The starting design is a 63-residue, three-helix minibinder against a DUF1934 domain-containing protein. Its third helix lies across a largely hydrophobic set of target strands, with the other helices supplying flanking contacts.

Target sequence: MTKDVLISISGLQFEINEDEAIEVISVGDYHYRNEKHYILYEDVVPDENGKDELTKNMIKVGNNIVEITKKGANNVHMVFELGKKNMTLYNTPIGALMIGLNTTSLVVKESEEELLINIEYSLDINYSHVSDCAITIKVKNR

Starting binder: NNSPEEEEFRAWFLYIAEKLIEYIGDDRLRERLRRLDRNDLEAVKRLLLIVMLLFLFFFRFRQ

A model of the two together, with the target as the first chain:
């Protein structure tokens, strides 16, 4: 894997416009340290006054665990740990939401040119089950 | 017909979805909210799922 990477996050099949999936592509940095993959990328989000604010994101991939941390305009630490339910607090413009992530499948495939992450999980919001979800993260050399 | 407990969840989930859709400002989400059968708990959950995942992972639907 090169330091400069493209990050694709997809697999959120919603019936908005009847699309198969929503895919978002970002440019970021890749590091491999202590047998873990670290992917760093940024989002730009306008604040309530229209001023651009950065959110710094990190995806950390370990053995049977993927963590996504967002810091900036929004702050959250999502933990996808295979076979476990993890709770996190997510601050939104309408207040804090308690997010439950029960990870039922976590598959990481790595090669010299690509890191492919597939996660299946159950989502709770404020202790109420919402849905079963799937997400795919692809990290490619740039 | 929803039970009283299910009605509480429906109302809460709908409130969250409405507020986040207003914040995101996406016309496609506004239209989906307009067409939503608000008495259908599963439809409300599905809309909330869409909104939450977009908000958590993407936050790119601002118009």

In helix 3, binder M52 rests on target L97 and I125, binder L56 on target M78 and Y90, and binder F57 among target I68, M78, F80 and I135. Helix 1 covers the target loop bearing P93 and I94.

All structures and outcomes here come from computation, not experiment. Each candidate makes substitutions in the baseline, the best binder so far, and these carry forward only if the modelled interface improves.

## Candidate 1: position 45

Binder K45, in helix 3, grazes target H129 and V130. What does K45→T do?

Result: The modelled interface deteriorates, and no reliable pose emerges. Threonine may lack the reach needed here, and it also suits a helix less well.

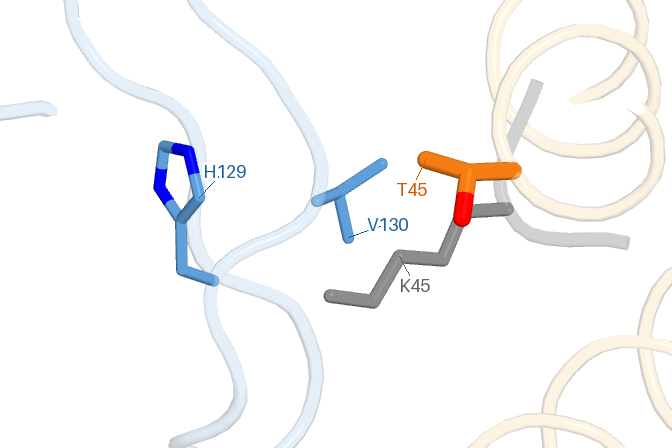
K45→T beside target H129 and V130, with the old side chain gray, the new one orange and target residues blue. These views use one predicted model apiece and draw its polar contacts as dashes; the text goes by what most predictions agree on, which may be fewer bonds.

## Candidate 2: positions 45 and 50

Binder K45 grazes target H129 and V130, while binder I50 skims target F14, E15 and I16. How does K45→G with I50→A fare?

Result: The modelled interface deteriorates. The pose is uncertain, but glycine could loosen helix 3, and both substitutions remove packing surface.

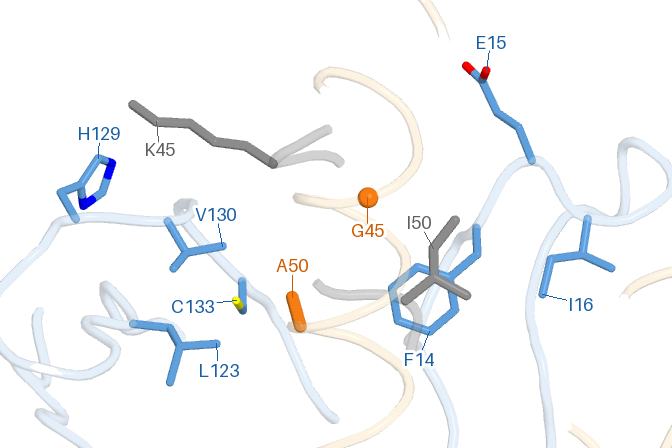
K45→G and I50→A, laid onto the earlier pose, near target F14, I16, H129 and V130.

## Candidate 3: positions 45 and 53

Binder L53 leans on target F14, and binder K45 just reaches target H129 and V130. What follows from K45→A with L53→D?

Result: The pair worsens the modelled interface, leaving no dependable pose. A charge in hydrophobic surroundings is plausibly costly, though losing lysine may contribute.

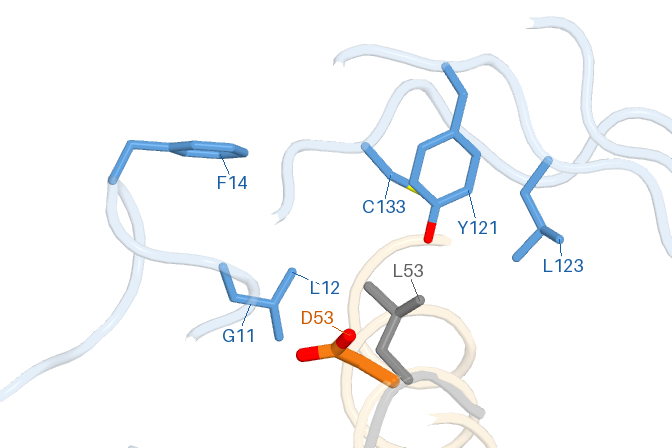
L53→D among target L12, F14, Y121 and C133.

## Candidate 4: positions 19 and 62

Binder K19, in helix 1, meets target I94, and R62 in the binder's tail brushes target P46. Do K19→E and R62→K matter?

Result: The modelled interface holds about steady. Glutamate still meets target I94, suggesting that the carbon stem matters more than the charge. Binder K62 finds no lasting partner.

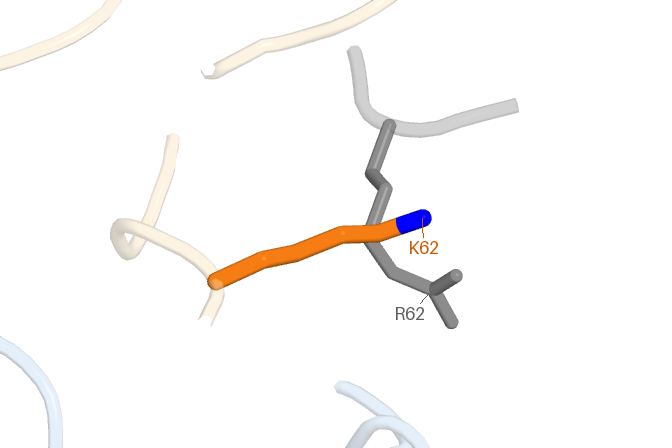
R62→K, with the old binder laid onto the new pose and no target residue near enough to draw.

## Candidate 5: positions 16 and 50

Binder I16 lightly contacts target I94, L97 and I125, as binder I50 does target F14, E15 and I16. What happens with I16→Y and I50→T?

Result: The modelled interface deteriorates, and the binder cannot be placed reliably. Tyrosine may crowd the site, or threonine may weaken helix 3.

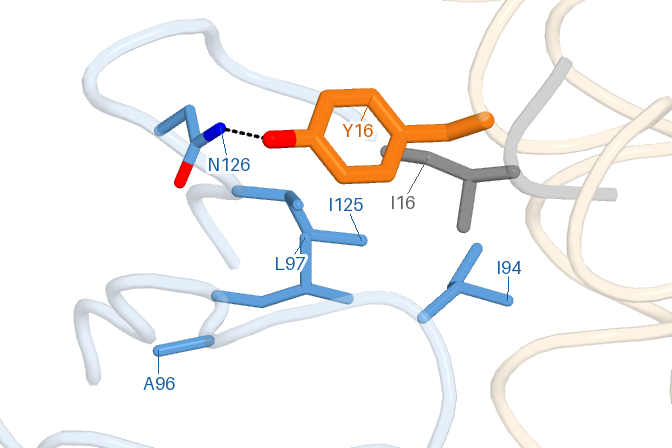
I16→Y near target I94, L97 and I125.

## Candidate 6: positions 55 and 56

Binder F55 lies against target Y90, T92 and P93, its backbone hydrogen-bonded to that tyrosine. Binder L56 contacts target M78 and Y90. How do F55→L and L56→A compare?

Result: The modelled interface changes little. With the pose uncertain, contacts cannot explain this tolerance.

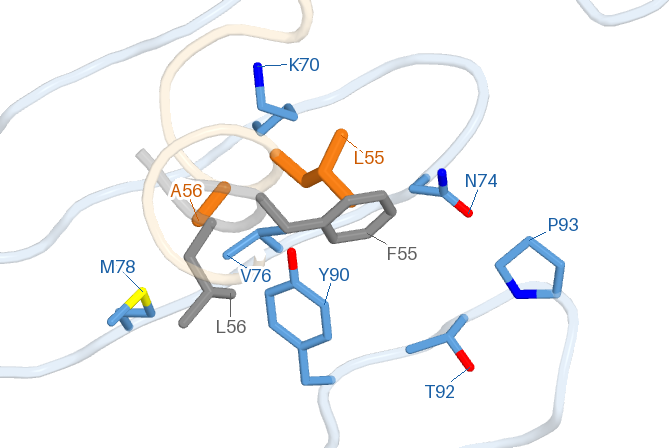
F55→L and L56→A beside target M78, Y90, T92 and P93.

## Candidate 7: positions 53 and 58

Binder L53 meets target F14, and binder F58, just past helix 3, covers target I9 and V24. What comes of L53→Y with F58→G?

Result: The modelled interface improves, making this the baseline. In a shifted pose, tyrosine hydrogen-bonds to the backbone of target I9 and S10 and nestles among target I9, L12, I22, V24 and I135. Glycine makes only faint contacts and may free space for that ring.

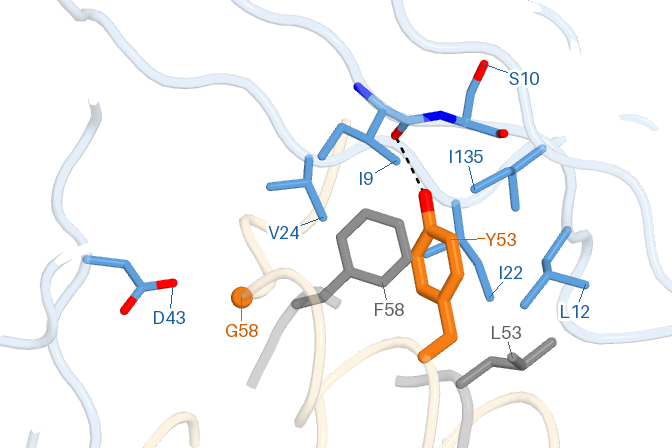
L53→Y and F58→G among target I9, S10, I22 and V24.

## Candidate 8: positions 49 and 53

Binder L49 sits against target L12, S131 and C133, one turn from binder Y53, which bonds to target I9 and S10. What do L49→A and Y53→H bring?

Result: The modelled interface improves greatly, and both substitutions are kept. Histidine hydrogen-bonds to target Y121 and contacts target C133, while alanine skims target L123, V130 and S131. Alanine may make room for histidine, though their contributions are not separated.

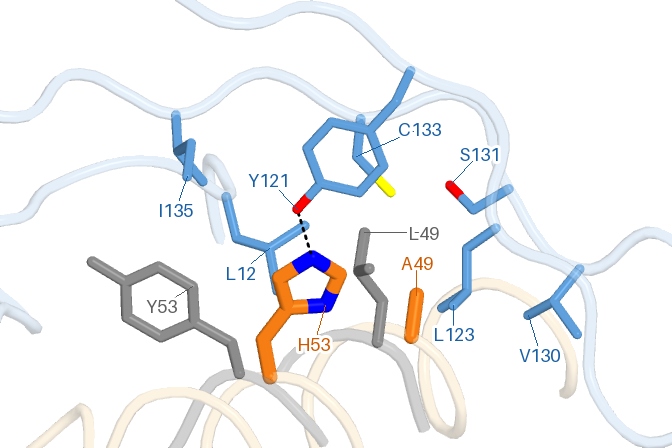
L49→A and Y53→H near target Y121, S131 and C133.

## Candidate 9: positions 16 and 48

Binder I16 now rests on target L97, and binder L48 on target I125 and V130. What is the effect of I16→R with L48→I?

Result: The modelled interface deteriorates sharply. The pose moves, arginine meets target I94, and isoleucine only grazes target V130. Helix 1 loses contacts with target N126, S128 and V130. Added charge or altered branching probably disrupts this hydrophobic patch.

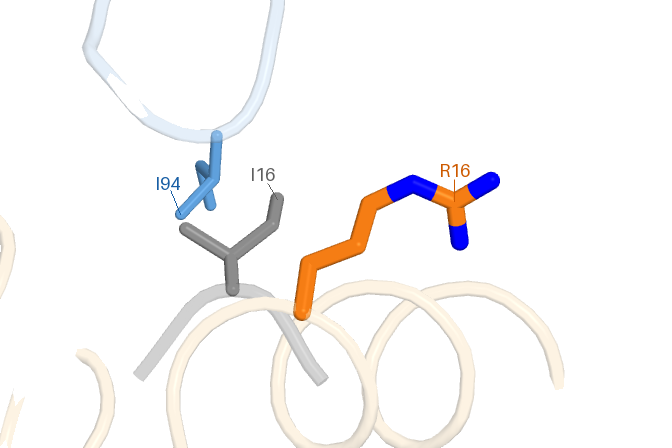
I16→R beside target I94, with the old binder laid onto the new pose.

## Candidate 10: positions 9 and 53

Binder F9, in helix 1, brushes target S128, while binder H53 engages target Y121 and C133. Where do F9→H and H53→V lead?

Result: The modelled interface deteriorates. Binder H9 has no stable contact, and valine settles on target L12. Valine's side chain cannot hydrogen-bond, a likely part of the cost.

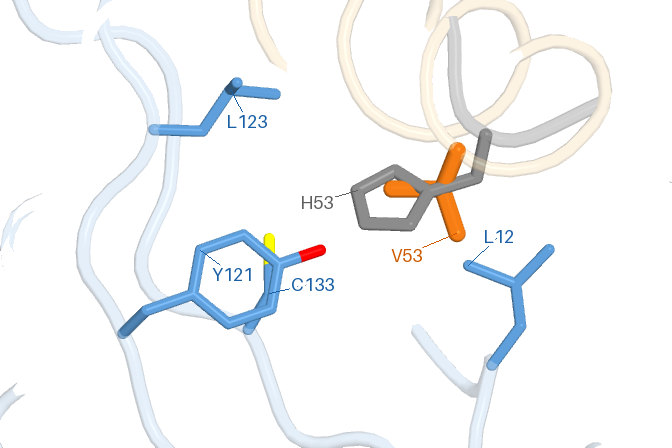
H53→V near target L12, Y121 and C133.

## Candidate 11: position 59

In the binder's tail, F59 spans target I9, S10, I22, E23 and V24. How does F59→M fare?

Result: This substitution improves the modelled interface and joins the baseline. Methionine retains target I9, I22 and E23, and helix 2 gains contact with target F14. A flexible chain may fit these strands better than a rigid ring.

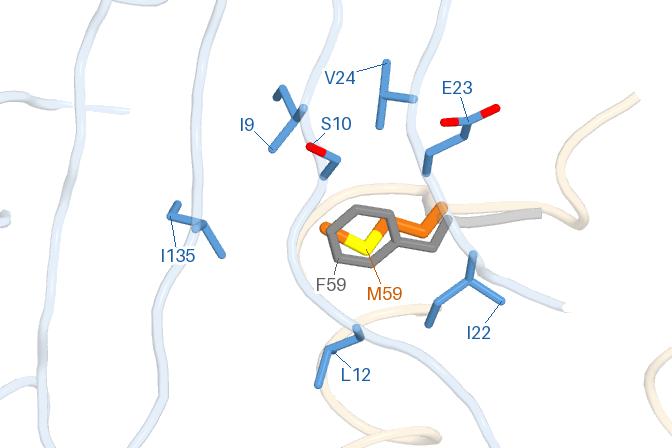
F59→M against target I9, I22 and E23.

## Candidate 12: positions 54 and 59

Binder L54 touches target I22, and binder M59 touches target I9, I22 and E23. What if L54→F accompanies M59→A?

Result: The modelled interface deteriorates. Phenylalanine keeps target I22, but alanine merely skims target V24, and binder H53 loses target Y121 and C133. Space vacated by methionine is a plausible cause.

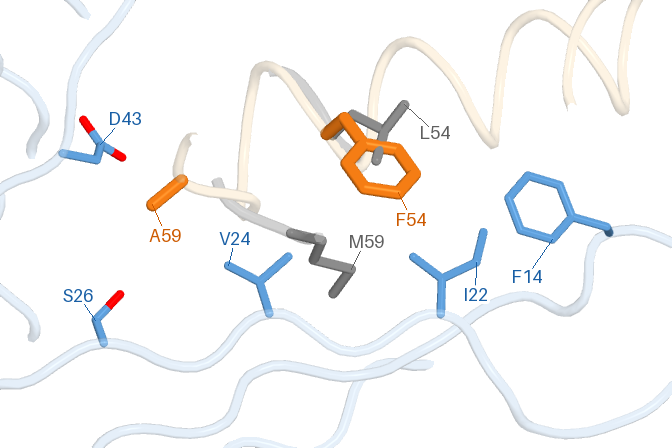
L54→F and M59→A near target I22 and V24, with the old binder laid onto the new pose.

## Candidate 13: positions 9 and 54

Binder F9 grazes target S128, and binder L54 rests on target I22. What do F9→I and L54→Y do?

Result: The modelled interface improves, and both carry forward. Each new side chain touches the same partner only lightly, which explains little. The benefit may be indirect: binder F13 gains target H129, binder I16 gains target I94, and binder R28 hydrogen-bonds to the backbone of target D19.

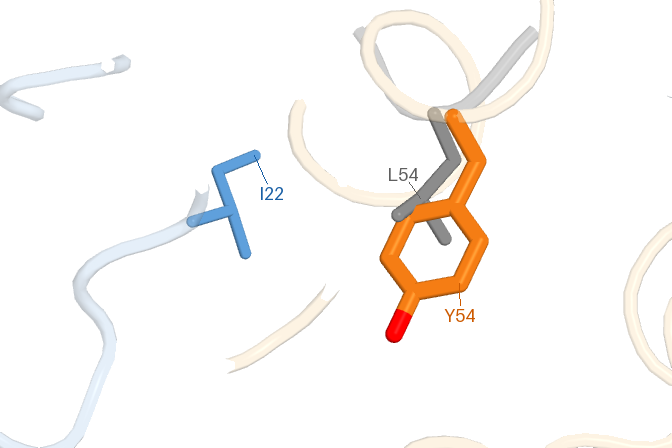
L54→Y beside target I22.

## Candidate 14: position 54

Binder Y54 just reaches target I22. Does the reversal Y54→L make a difference?

Result: The modelled interface is essentially unchanged, so tyrosine stays. Leucine restores closer contact with target I22. Since either serves, the preceding gain more likely comes from F9→I.

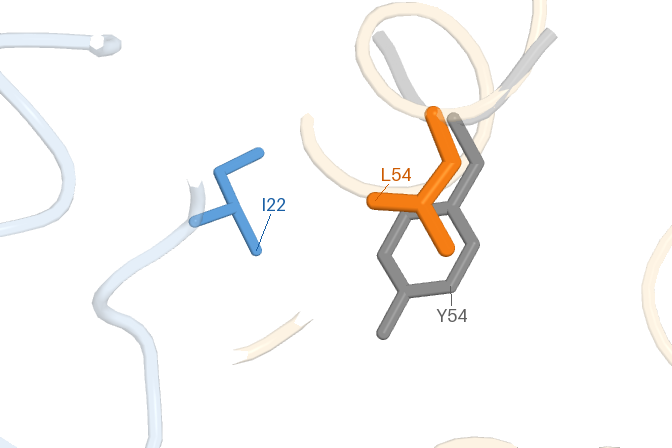
Y54→L beside target I22.

## Candidate 15: positions 53 and 58

Binder H53 bonds to target Y121 and contacts target I22 and C133. Binder G58 skims target E23, V24, D43 and V45. What follows H53→N with G58→H?

Result: The modelled interface deteriorates. Binder H58 hydrogen-bonds to target D43 and meets target V45, T55 and K70, but asparagine scarcely reaches the old partners of position 53. That loss may outweigh the additions.

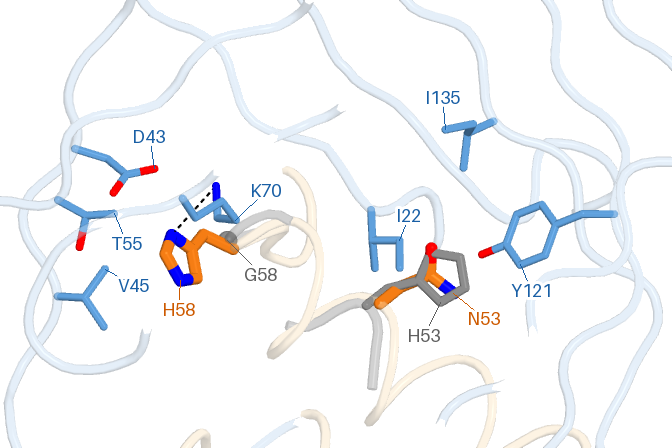
H53→N and G58→H among target I22, D43, K70 and Y121.

## Candidate 16: positions 13 and 56

Binder F13 covers target S128, H129 and V130, while binder L56 meets target M78 and Y90. How do F13→V and L56→F perform?

Result: The modelled interface stays roughly level. Valine has no steady contact, whereas binder F56 additionally reaches target I99 and L123. Loss and gain may cancel.

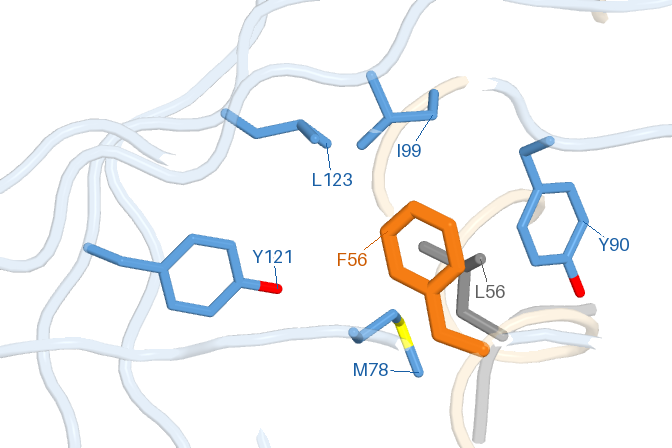
L56→F among target M78, Y90, I99 and L123.

## Candidate 17: positions 23 and 32

Binder Y23 lies on target N49, G50 and P93, and binder R32, in helix 2, forms a salt bridge with target E20. What about Y23→I with R32→M?

Result: Little changes in the modelled interface. Isoleucine contacts target E48 and P93, and methionine rests on target E20, suggesting that the salt bridge is dispensable.

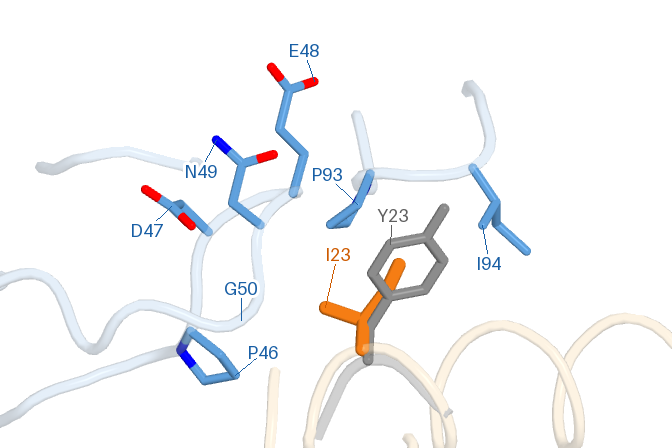
Y23→I near target E48, N49, G50 and P93.

## The best design and what the target wants

Candidate 13 is best overall, with a confidently predicted interface that improves greatly on the start. It carries F9→I, L49→A, L53→H, L54→Y, F58→G and F59→M.

Final binder: NNSPEEEEIRAWFLYIAEKLIEYIGDDRLRERLRRLDRNDLEAVKRLLAIVMHYFLFGMRFRQ

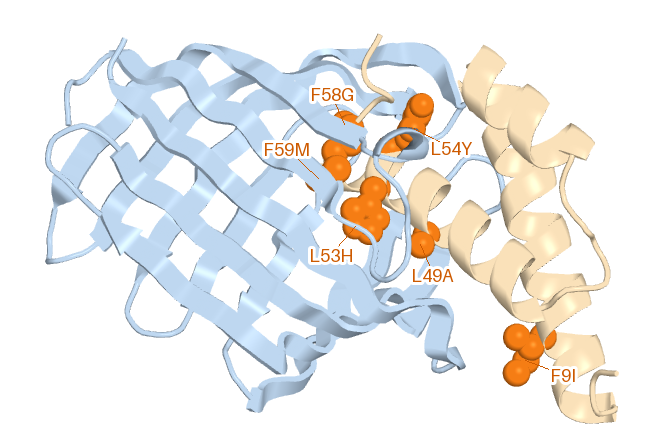
The final complex, with the target pale blue, the binder pale orange and side chains that differ from the start as orange spheres.

The predictions favor a hydrophobic face on helix 3, with binder L48, M52, F55, L56 and F57 against the target's strands and adjoining loop, flanked by binder F13, I16 and L20. Within that face they favor histidine at binder position 53, hydrogen-bonded to target Y121, alongside small residues at 49 and 58, although this evidence comes from paired substitutions. They also prefer flexible methionine at 59, long-reaching lysine at 45 and probably isoleucine at 9. Binder positions 19, 23, 32, 54 and 62 appear more forgiving.

On the same predicted evidence, avoid shortening binder K45, and be wary of aspartate, valine or asparagine at 53, alanine at 59, and bulky or charged residues at 16, especially arginine combined with L48→I.